# Changing a minibinder against a Nocardia DUF6301 protein

The target is a DUF6301 family protein from Nocardia.

Target sequence: MQVDYDGAVRIARLAAAFDWSWTVADVEPFCAAAGWRFEPFPKTSKTLSLQVTTDLAINRQDGLARASVLEVKRWRPSRTMLNDFSVYITDVTTVGDVDADLTDAFAGLTARLTSELAEPTRWATGDDDLDQEVGWELPKSVIVLSASYPVQSPPKPTGAIRLKLINPVYQAFNDAAAEYERLEEEDEG

Starting binder: KEYLLRVWPEGDFVNILFIDVEDEDNYFTVKLTKDGEVVYAEDDEEQKKLGKKYFYALKKFGFID

In silico complex, binder last:
């Protein structure tokens, strides 16, 4: 399993220093700084992602930049909010003996990013799986290392580690949705 | 599971299109009143729950009134 430790640090450093506006206009200058190619958003109104091609030292060089379209207030023009980038830092692995390799890579990547960005400010683990995240909440971005492990039900035969660069507003929005769901379950239970 | 959103008004209603971030062919729309009551979901209680929780988040962050 190939892992690009130096690439992860380089991208995290770039993202920490980048002057984010978190609109789709960020995609071109960030990709230029990172040495990545990107394809424009497809012309269909439903498609809210575009492909990026990384230069990372792994076989999985495909990634995504993802957006949301908010047309909800008459006095606010519609806008396309850039939500995040998500890129592979490891190759995709198959079910079986790879759990230890992913765990070791996640630990090693976490140590390298901690040395670059200081102590993580957030963690998450899956309730019913090995999936885990570690994150750094910076002034203009949230940087997250996310490990996805193979599972049997529903079958997900592969796992990988991704580096995510997240719009802080988008992160807080998802946190609020998760909080609502947790409160709703307490009231019903 | 994480979704991309398209959100647009329709009279006294708000529509939320949910698109699976891992599979863009997996999408559905939930329509809600301005008070957060679901008036339309394509399939099941899970879509209604998603509509309600993301409506709450949209309202909390001032994306809708």
């Amino acid at each position: 399993m190939q892992v690009d430790y130096d690439g992860a640090v380089r991208i995290a450093r770039l993202a920490a220093a980048f002057d984010w506006s978190w609109t789709v206009a960020d995609v071109e200058p960030f990709c230029a700084a990172a040495g990545w190619r990107f394809e424009p958003f497809p012309k269909t109104s439903k498609t809210l992602s575009l492909q990026v091609t990384t230069d990372l030292a792994i076989n999985r060089q495909d990634g995504l930049a993802r957006a949301s379209v908010l047309e909800v207030k008459r006095w606010r023009p519609s806008r396309t909010m850039l939500n995040d980038f998500s890129v592979y830092i490891t190759d995709v692995t198959t079910v079986g003996d790879v759990d230890a390799d992913l765990t070791d890579a996640f630990a090693g990547l976490t140590a390298r990013l901690t040395s670059e960005l200081a102590e993580p400010t957030r963690w998450a683990t899956g309730d019913d799986d090995l999936d885990q995240e570690v994150g750094w909440e910076l002034p203009k971005s949230v940087i997250v290392l996310s490990a996805s492990y193979p599972v049997q039900s529903p079958p997900k035969p592969t796992g990988a580690i991704r580096l995510k660069l997240i719009n802080p507003v988008y992160q807080a929005f998802n946190d609020a949705a998760a909080e609502y769901e947790r409160l709703e379950e307490e009231d019903e239970g | 599971k994480e979704y991309l959103l398209r959100v647009w008004p329709e009279g006294d209603f708000v529509n939320i299109l949910f698109i699976d971030v891992e599979d863009e062919d997996n999408y559905f729309t939930v329509k809600l009143t301005k008070d957060g009551e679901v008036v339309y979901a394509e399939d099941d209680e899970e879509q209604k729950k998603l509509g309600k929780k993301y409506f709450y988040a949209l309202k909390k962050f001032g994306f809708i009134d």

Nothing here is measured: structures are predicted, and each outcome is judged by a computed interface score.

## K52->L, K53->Y, L58->H

Problem: How do three changes in the binder's helix compare with the start?

Solution: The mutant ranks far lower and has no reliable pose. Originally, both lysines touch target Y180, K53 forms a salt bridge with target E181, and L58 rests on target F173. Losing the charge pair or the nonpolar contact could be responsible.

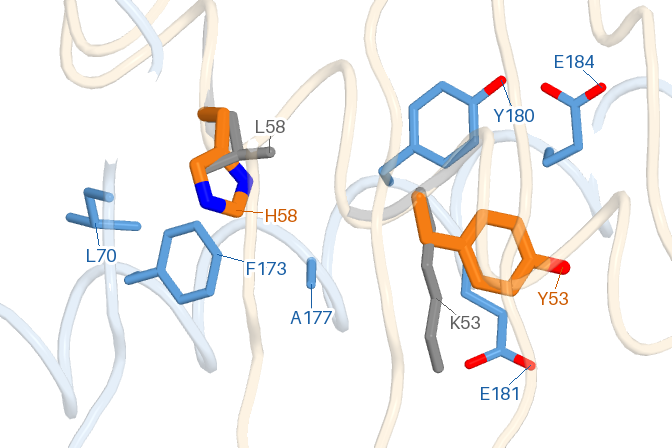
K53->Y and L58->H overlaid on the earlier pose, with old side chains gray, new ones orange and target residues, including F173 and E181, blue. These views use one predicted model apiece and draw its polar contacts as dashes; the text goes by what most predictions agree on, which may be fewer bonds.

## L5->E, L58->E

Problem: What if two binder leucines, in the first strand and the helix, become glutamates?

Solution: The mutant underperforms in silico, and its placement is uncertain. Both leucines lie against target F173, an aromatic ring that probably makes a poor neighbor for negative charges.

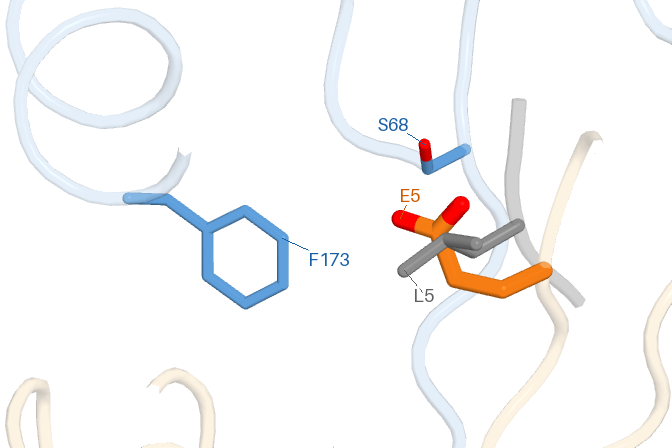
L5->E beside target S68 and F173.

## L5->Y

Problem: How does tyrosine fare at that strand position?

Solution: It is favored by the calculation and gives the new running best. Binder Y5 keeps leucine's backbone pairing with target V69 and its contact with F173. It adds a backbone hydrogen bond to target S68 and packing against S68 and Y170, which may explain the gain.

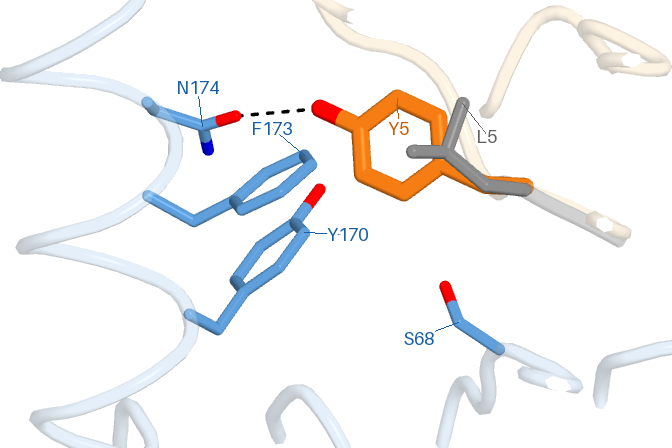
L5->Y among target S68, Y170 and F173.

## D43->N

Problem: Does neutralizing a binder loop aspartate matter?

Solution: The mutant ranks about level, and the change is not kept. Neither side chain has a lasting contact with the target.

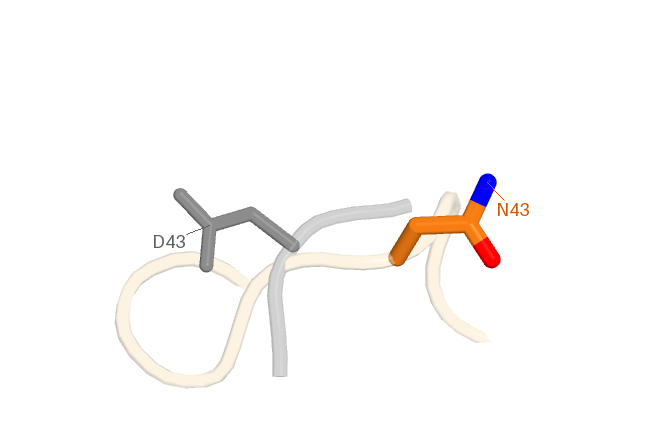
D43->N, with no target residue close enough to draw.

## E24->R, Y27->F

Problem: What follows from reversing a binder loop charge and removing a hydroxyl from the third strand?

Solution: The mutant is predicted to bind worse and cannot be placed confidently. In the running best, E24 hydrogen-bonds to target S49, and Y27 to target K46. Phenylalanine lacks a bonding hydroxyl and arginine might repel that lysine, so either change could be at fault.

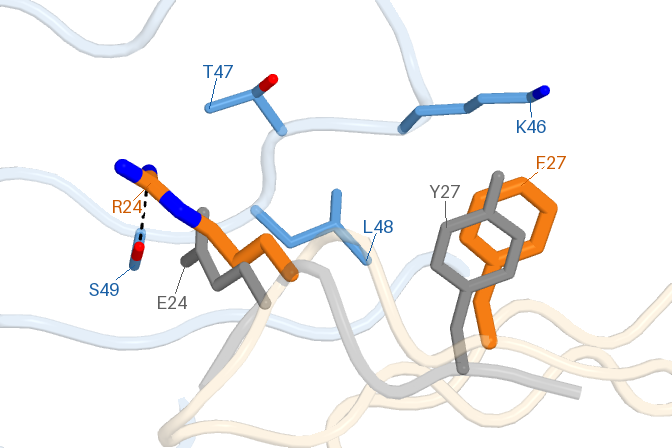
E24->R and Y27->F near target K46, T47 and S49.

## F61->I, G62->D

Problem: What happens with isoleucine at the end of the binder's helix and aspartate in the following loop?

Solution: The mutant is superior by the score and becomes the running best. Binder I61 touches target A172 and F173 as phenylalanine does, while D62 forms a salt bridge with target K73 where glycine has no steady partner. That bridge plausibly helps, though the changes arrive together. Elsewhere, binder Y5 loses its hydrogen bond to target S68 and its packing against Y170.

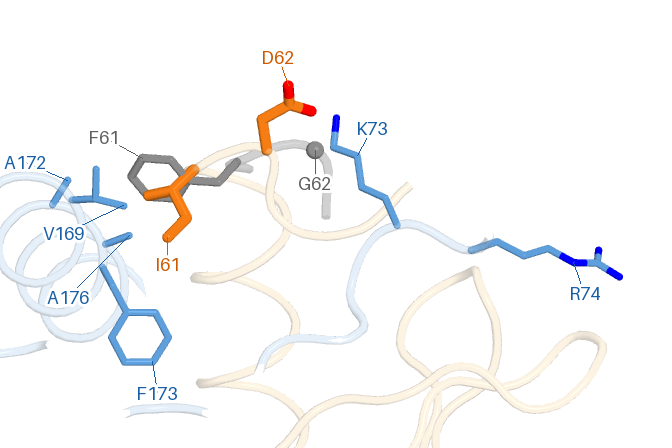
F61->I and G62->D with target K73, A172 and F173.

## D62->L

Problem: How does leucine compare with that loop aspartate?

Solution: It ranks lower. The salt bridge to target K73 gives way to nonpolar contact with target W75, and neighboring binder F63 loses hold of target L70 and M81. The new contact apparently cannot repay those losses.

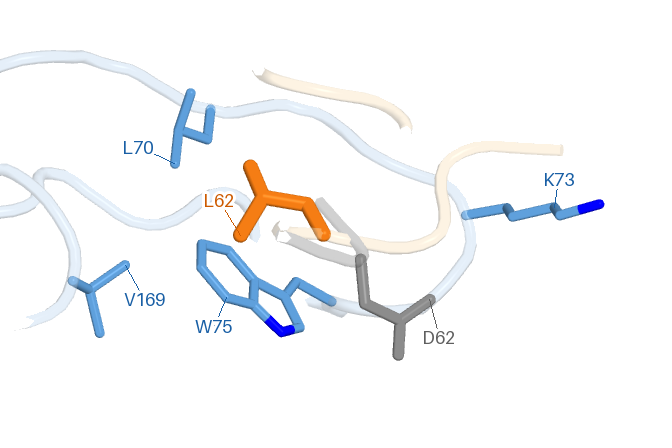
D62->L near target K73 and W75.

## Y5->L

Problem: What does returning binder position 5 to leucine do now?

Solution: The mutant outperforms the running best in silico and replaces it. Leucine keeps the pairing with target V69 and the F173 contact, giving up tyrosine's contacts with target S68 and L70. Meanwhile, binder R6 gains target L48 and binder Y54 gains target A177. Tyrosine's earlier advantage may have depended on the interactions it lost when positions 61 and 62 changed.

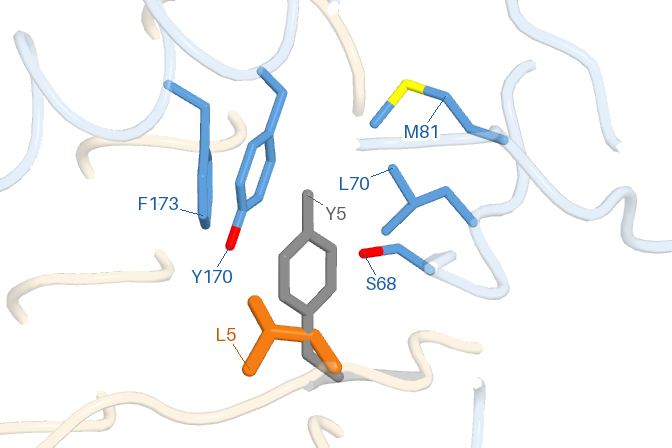
Y5->L among target S68, L70 and F173.

## I19->L, E24->I, A57->L

Problem: How do aliphatic replacements in the binder's second strand, a loop and the helix fare?

Solution: They are strongly disfavored by the calculation, leaving no trustworthy pose. Beforehand, binder I19 meets target K46 and L48, binder E24 only grazes the target, and binder A57 nestles against target F173, A176 and A177. Leucine may crowd that meeting of helices, although its effect is not isolated.

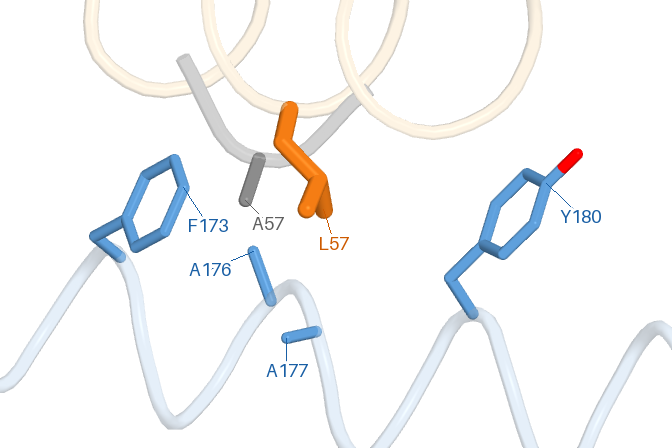
A57->L facing target F173, A176 and A177.

## R6->E, I61->N

Problem: What if the binder's first strand reverses a charge and its helix end turns polar?

Solution: The mutant is inferior by the score. Binder E6 forms a salt bridge with target K73 in place of arginine's packing against target L48 and V69. Binder N61 hydrogen-bonds to the backbone of target A172 but loses F173. The new polar bonds seem worth less than the lost packing.

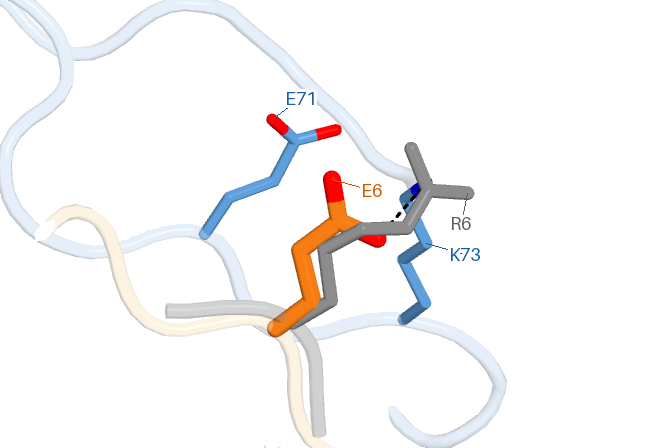
R6->E near target E71 and K73, with the old binder overlaid on the new pose.

## E42->K

Problem: What does a charge reversal at binder position 42 do?

Solution: The mutant is roughly equal by the score, so the running best stands. Neither residue engages the target consistently from this loop.

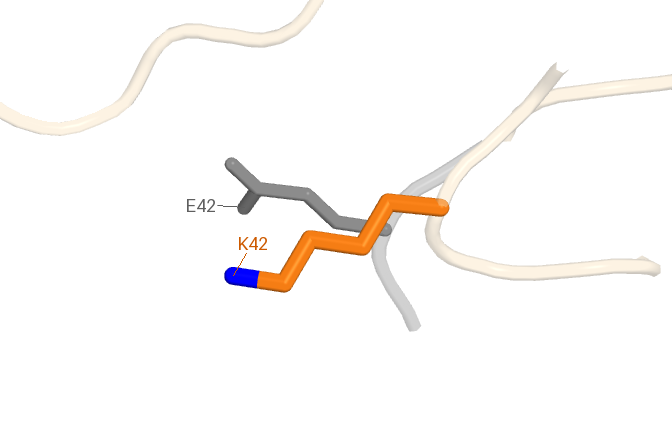
E42->K, with no target residue within drawing range.

## I61->F

Problem: How does restoring phenylalanine at the binder's helix end fare?

Solution: The mutant ranks far lower. The ring keeps isoleucine's contacts with target A172 and F173 and adds A176. However, binder K53, Y56 and K60 lose interactions with target E181, E179 and A176, respectively. The bulkier residue may unsettle the helix in this setting.

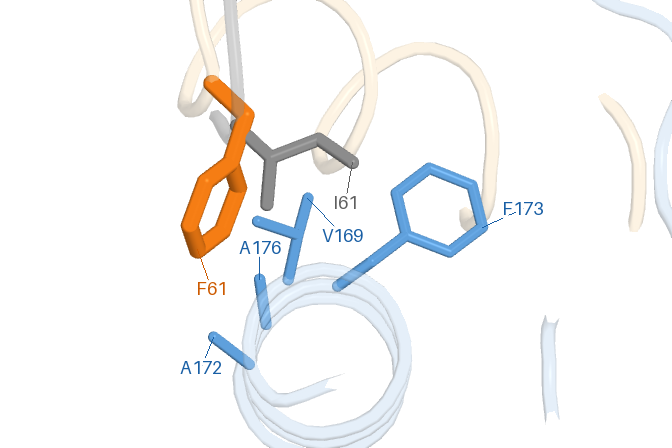
I61->F beside target A172, F173 and A176.

## E2->L, I19->W, A57->I

Problem: What comes of these hydrophobic replacements near the binder's N-terminus, in its second strand and in its helix?

Solution: The mutant is predicted to bind much worse, in a shifted pose. Position 2 loses its salt bridge with target R66, position 19 leaves target K46 and L48, and binder L5 unpairs from target V69. Binder I57 keeps alanine's partners, but its bulk could contribute to the displacement.

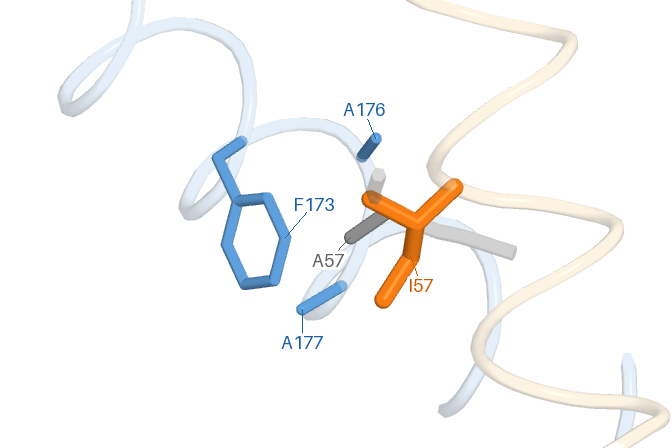
A57->I against target F173, A176 and A177.

## K53->R, A57->Y

Problem: What happens when two binder helix residues grow larger?

Solution: The mutant underperforms heavily in silico, with no dependable placement. Arginine retains the charge that pairs with target E181, so tyrosine crowding alanine's spot on target F173, A176 and A177 is the likelier, though unproven, cause.

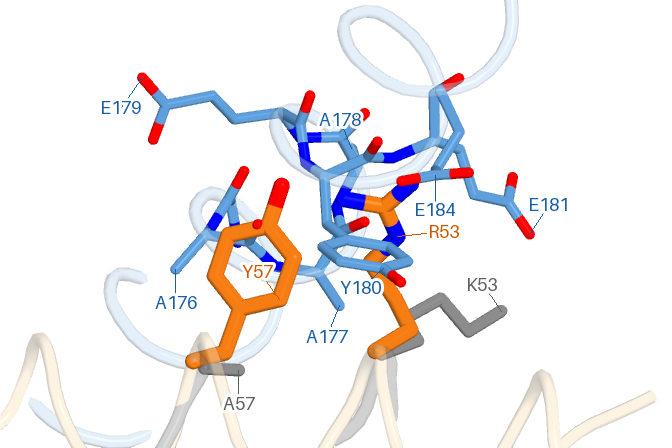
K53->R and A57->Y overlaid on the earlier pose, near target A176, A177, Y180 and E181.

## D35->K, D43->N, I61->F

Problem: What if phenylalanine at binder position 61 accompanies the replacement of two loop aspartates?

Solution: The mutant ranks far higher and becomes the running best. Binder F61 touches target A172 and F173 just as isoleucine does, but the pose shifts. Binder L5 now pairs its backbone with target E71 instead of V69, and binder R6 forms a salt bridge with that glutamate.

Since I61->F alone is strongly disfavored, the loop changes matter in this combination. Neither position has steady target contact before or after, so the contacts do not explain how.

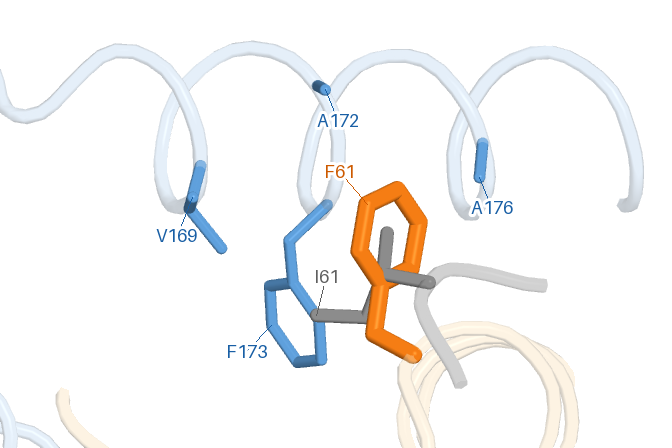
I61->F with target V169, A172 and F173.

## L5->M, R6->K, P9->G

Problem: How do three changes along the binder's first strand fare?

Solution: The mutant is far inferior by the score. Binder M5 pairs with target V69, restoring the earlier strand alignment. Binder K6 lacks arginine's bridge to target E71, and G9 loses proline's packing against target R74 and W75. A shorter basic side chain and a more flexible backbone may hold the newer alignment poorly.

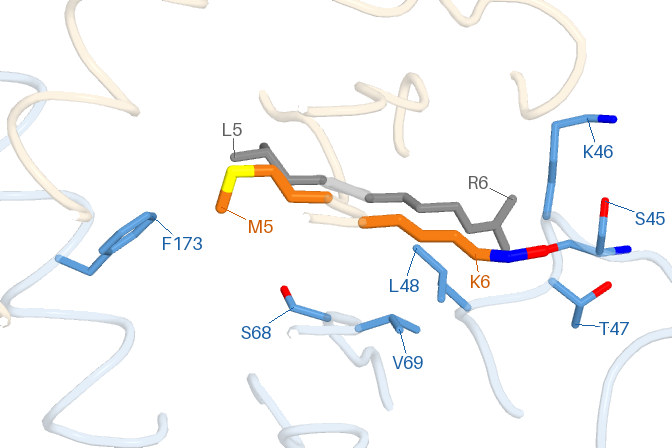
L5->M and R6->K near target L48, V69 and F173.

## K53->Y, D62->I

Problem: What if a charged residue in the binder's helix and another just beyond it become hydrophobic?

Solution: The mutant is strongly disfavored by the calculation, and its pose is unresolved. In the running best, K53 bridges to target E181, which tyrosine cannot do, and D62 has a backbone hydrogen bond to target R79. Disturbing either could contribute.

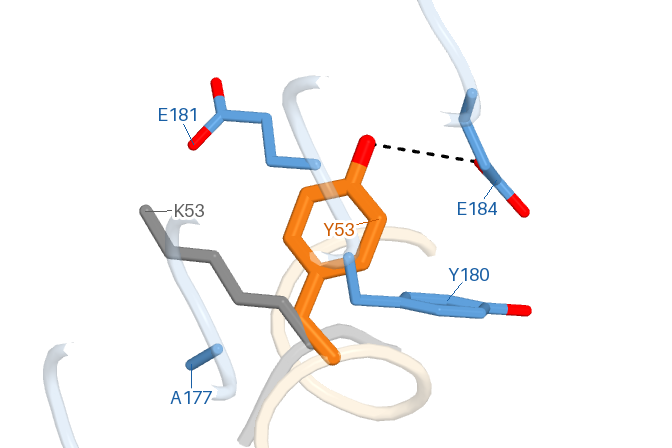
K53->Y beside target A177, Y180 and E181.

## R6->Q, F61->E, D65->M

Problem: What follows from altering charges in the binder's first strand, helix end and C-terminus?

Solution: The mutant is predicted to bind far worse. Binder Q6 loses the bridge to target E71, and the strand slips back toward target V69. Binder E61 puts a charge against nonpolar target A172 and F173. Binder M65 loses aspartate's hydrogen bond to target W75 and only brushes K73. Each could carry part of the cost.

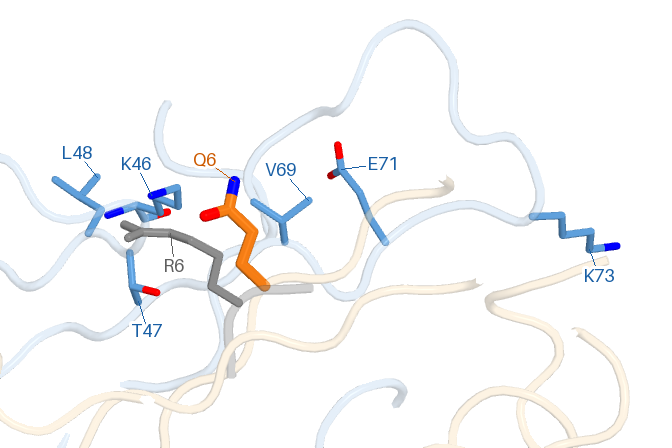
R6->Q among target V69, E71 and K73.

## What the predictions favor

The overall best is the D35->K, D43->N, I61->F mutant: KEYLLRVWPEGDFVNILFIDVEDEDNYFTVKLTKKGEVVYAENDEEQKKLGKKYFYALKKFDFID

It ranks far above the start, with a confidently predicted interface. Because positions 5 and 61 revert, its net changes are D35->K, D43->N and G62->D.

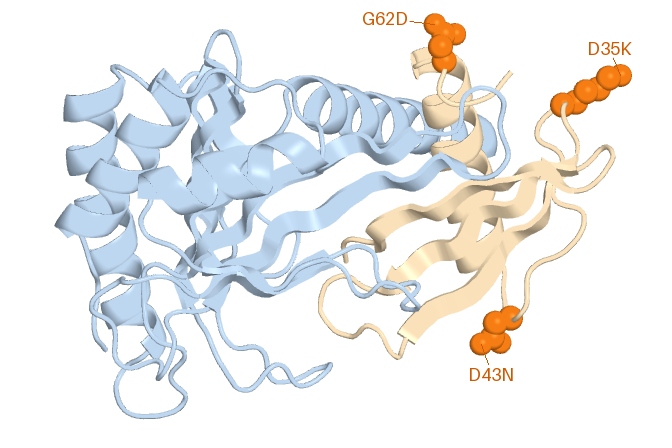
The whole final complex, with the target pale blue, the binder pale orange and side chains differing from the start as orange spheres.

The predictions favor a binder strand whose L5 and V7 pair backbones with target E71 and K73. Binder R6 supplies a positive partner for target E71, and binder P9 sits against target R74 and W75. Position 5 suits leucine or tyrosine, depending on context.

They also favor covering target F173 with nonpolar or aromatic side chains at binder positions 5, 54, 57, 58, 61 and 63. The preferred helix keeps a small alanine at 57 and a lysine at 53 facing target E181, while the choice of phenylalanine or isoleucine at 61 depends on other residues, including loops off the interface. Aspartate is preferred to leucine at binder position 62.

The calculations argue against acidic side chains beside target F173, bulk at binder position 57, and replacing binder R6 or K53, though each of these warnings rests on mutants with several changes.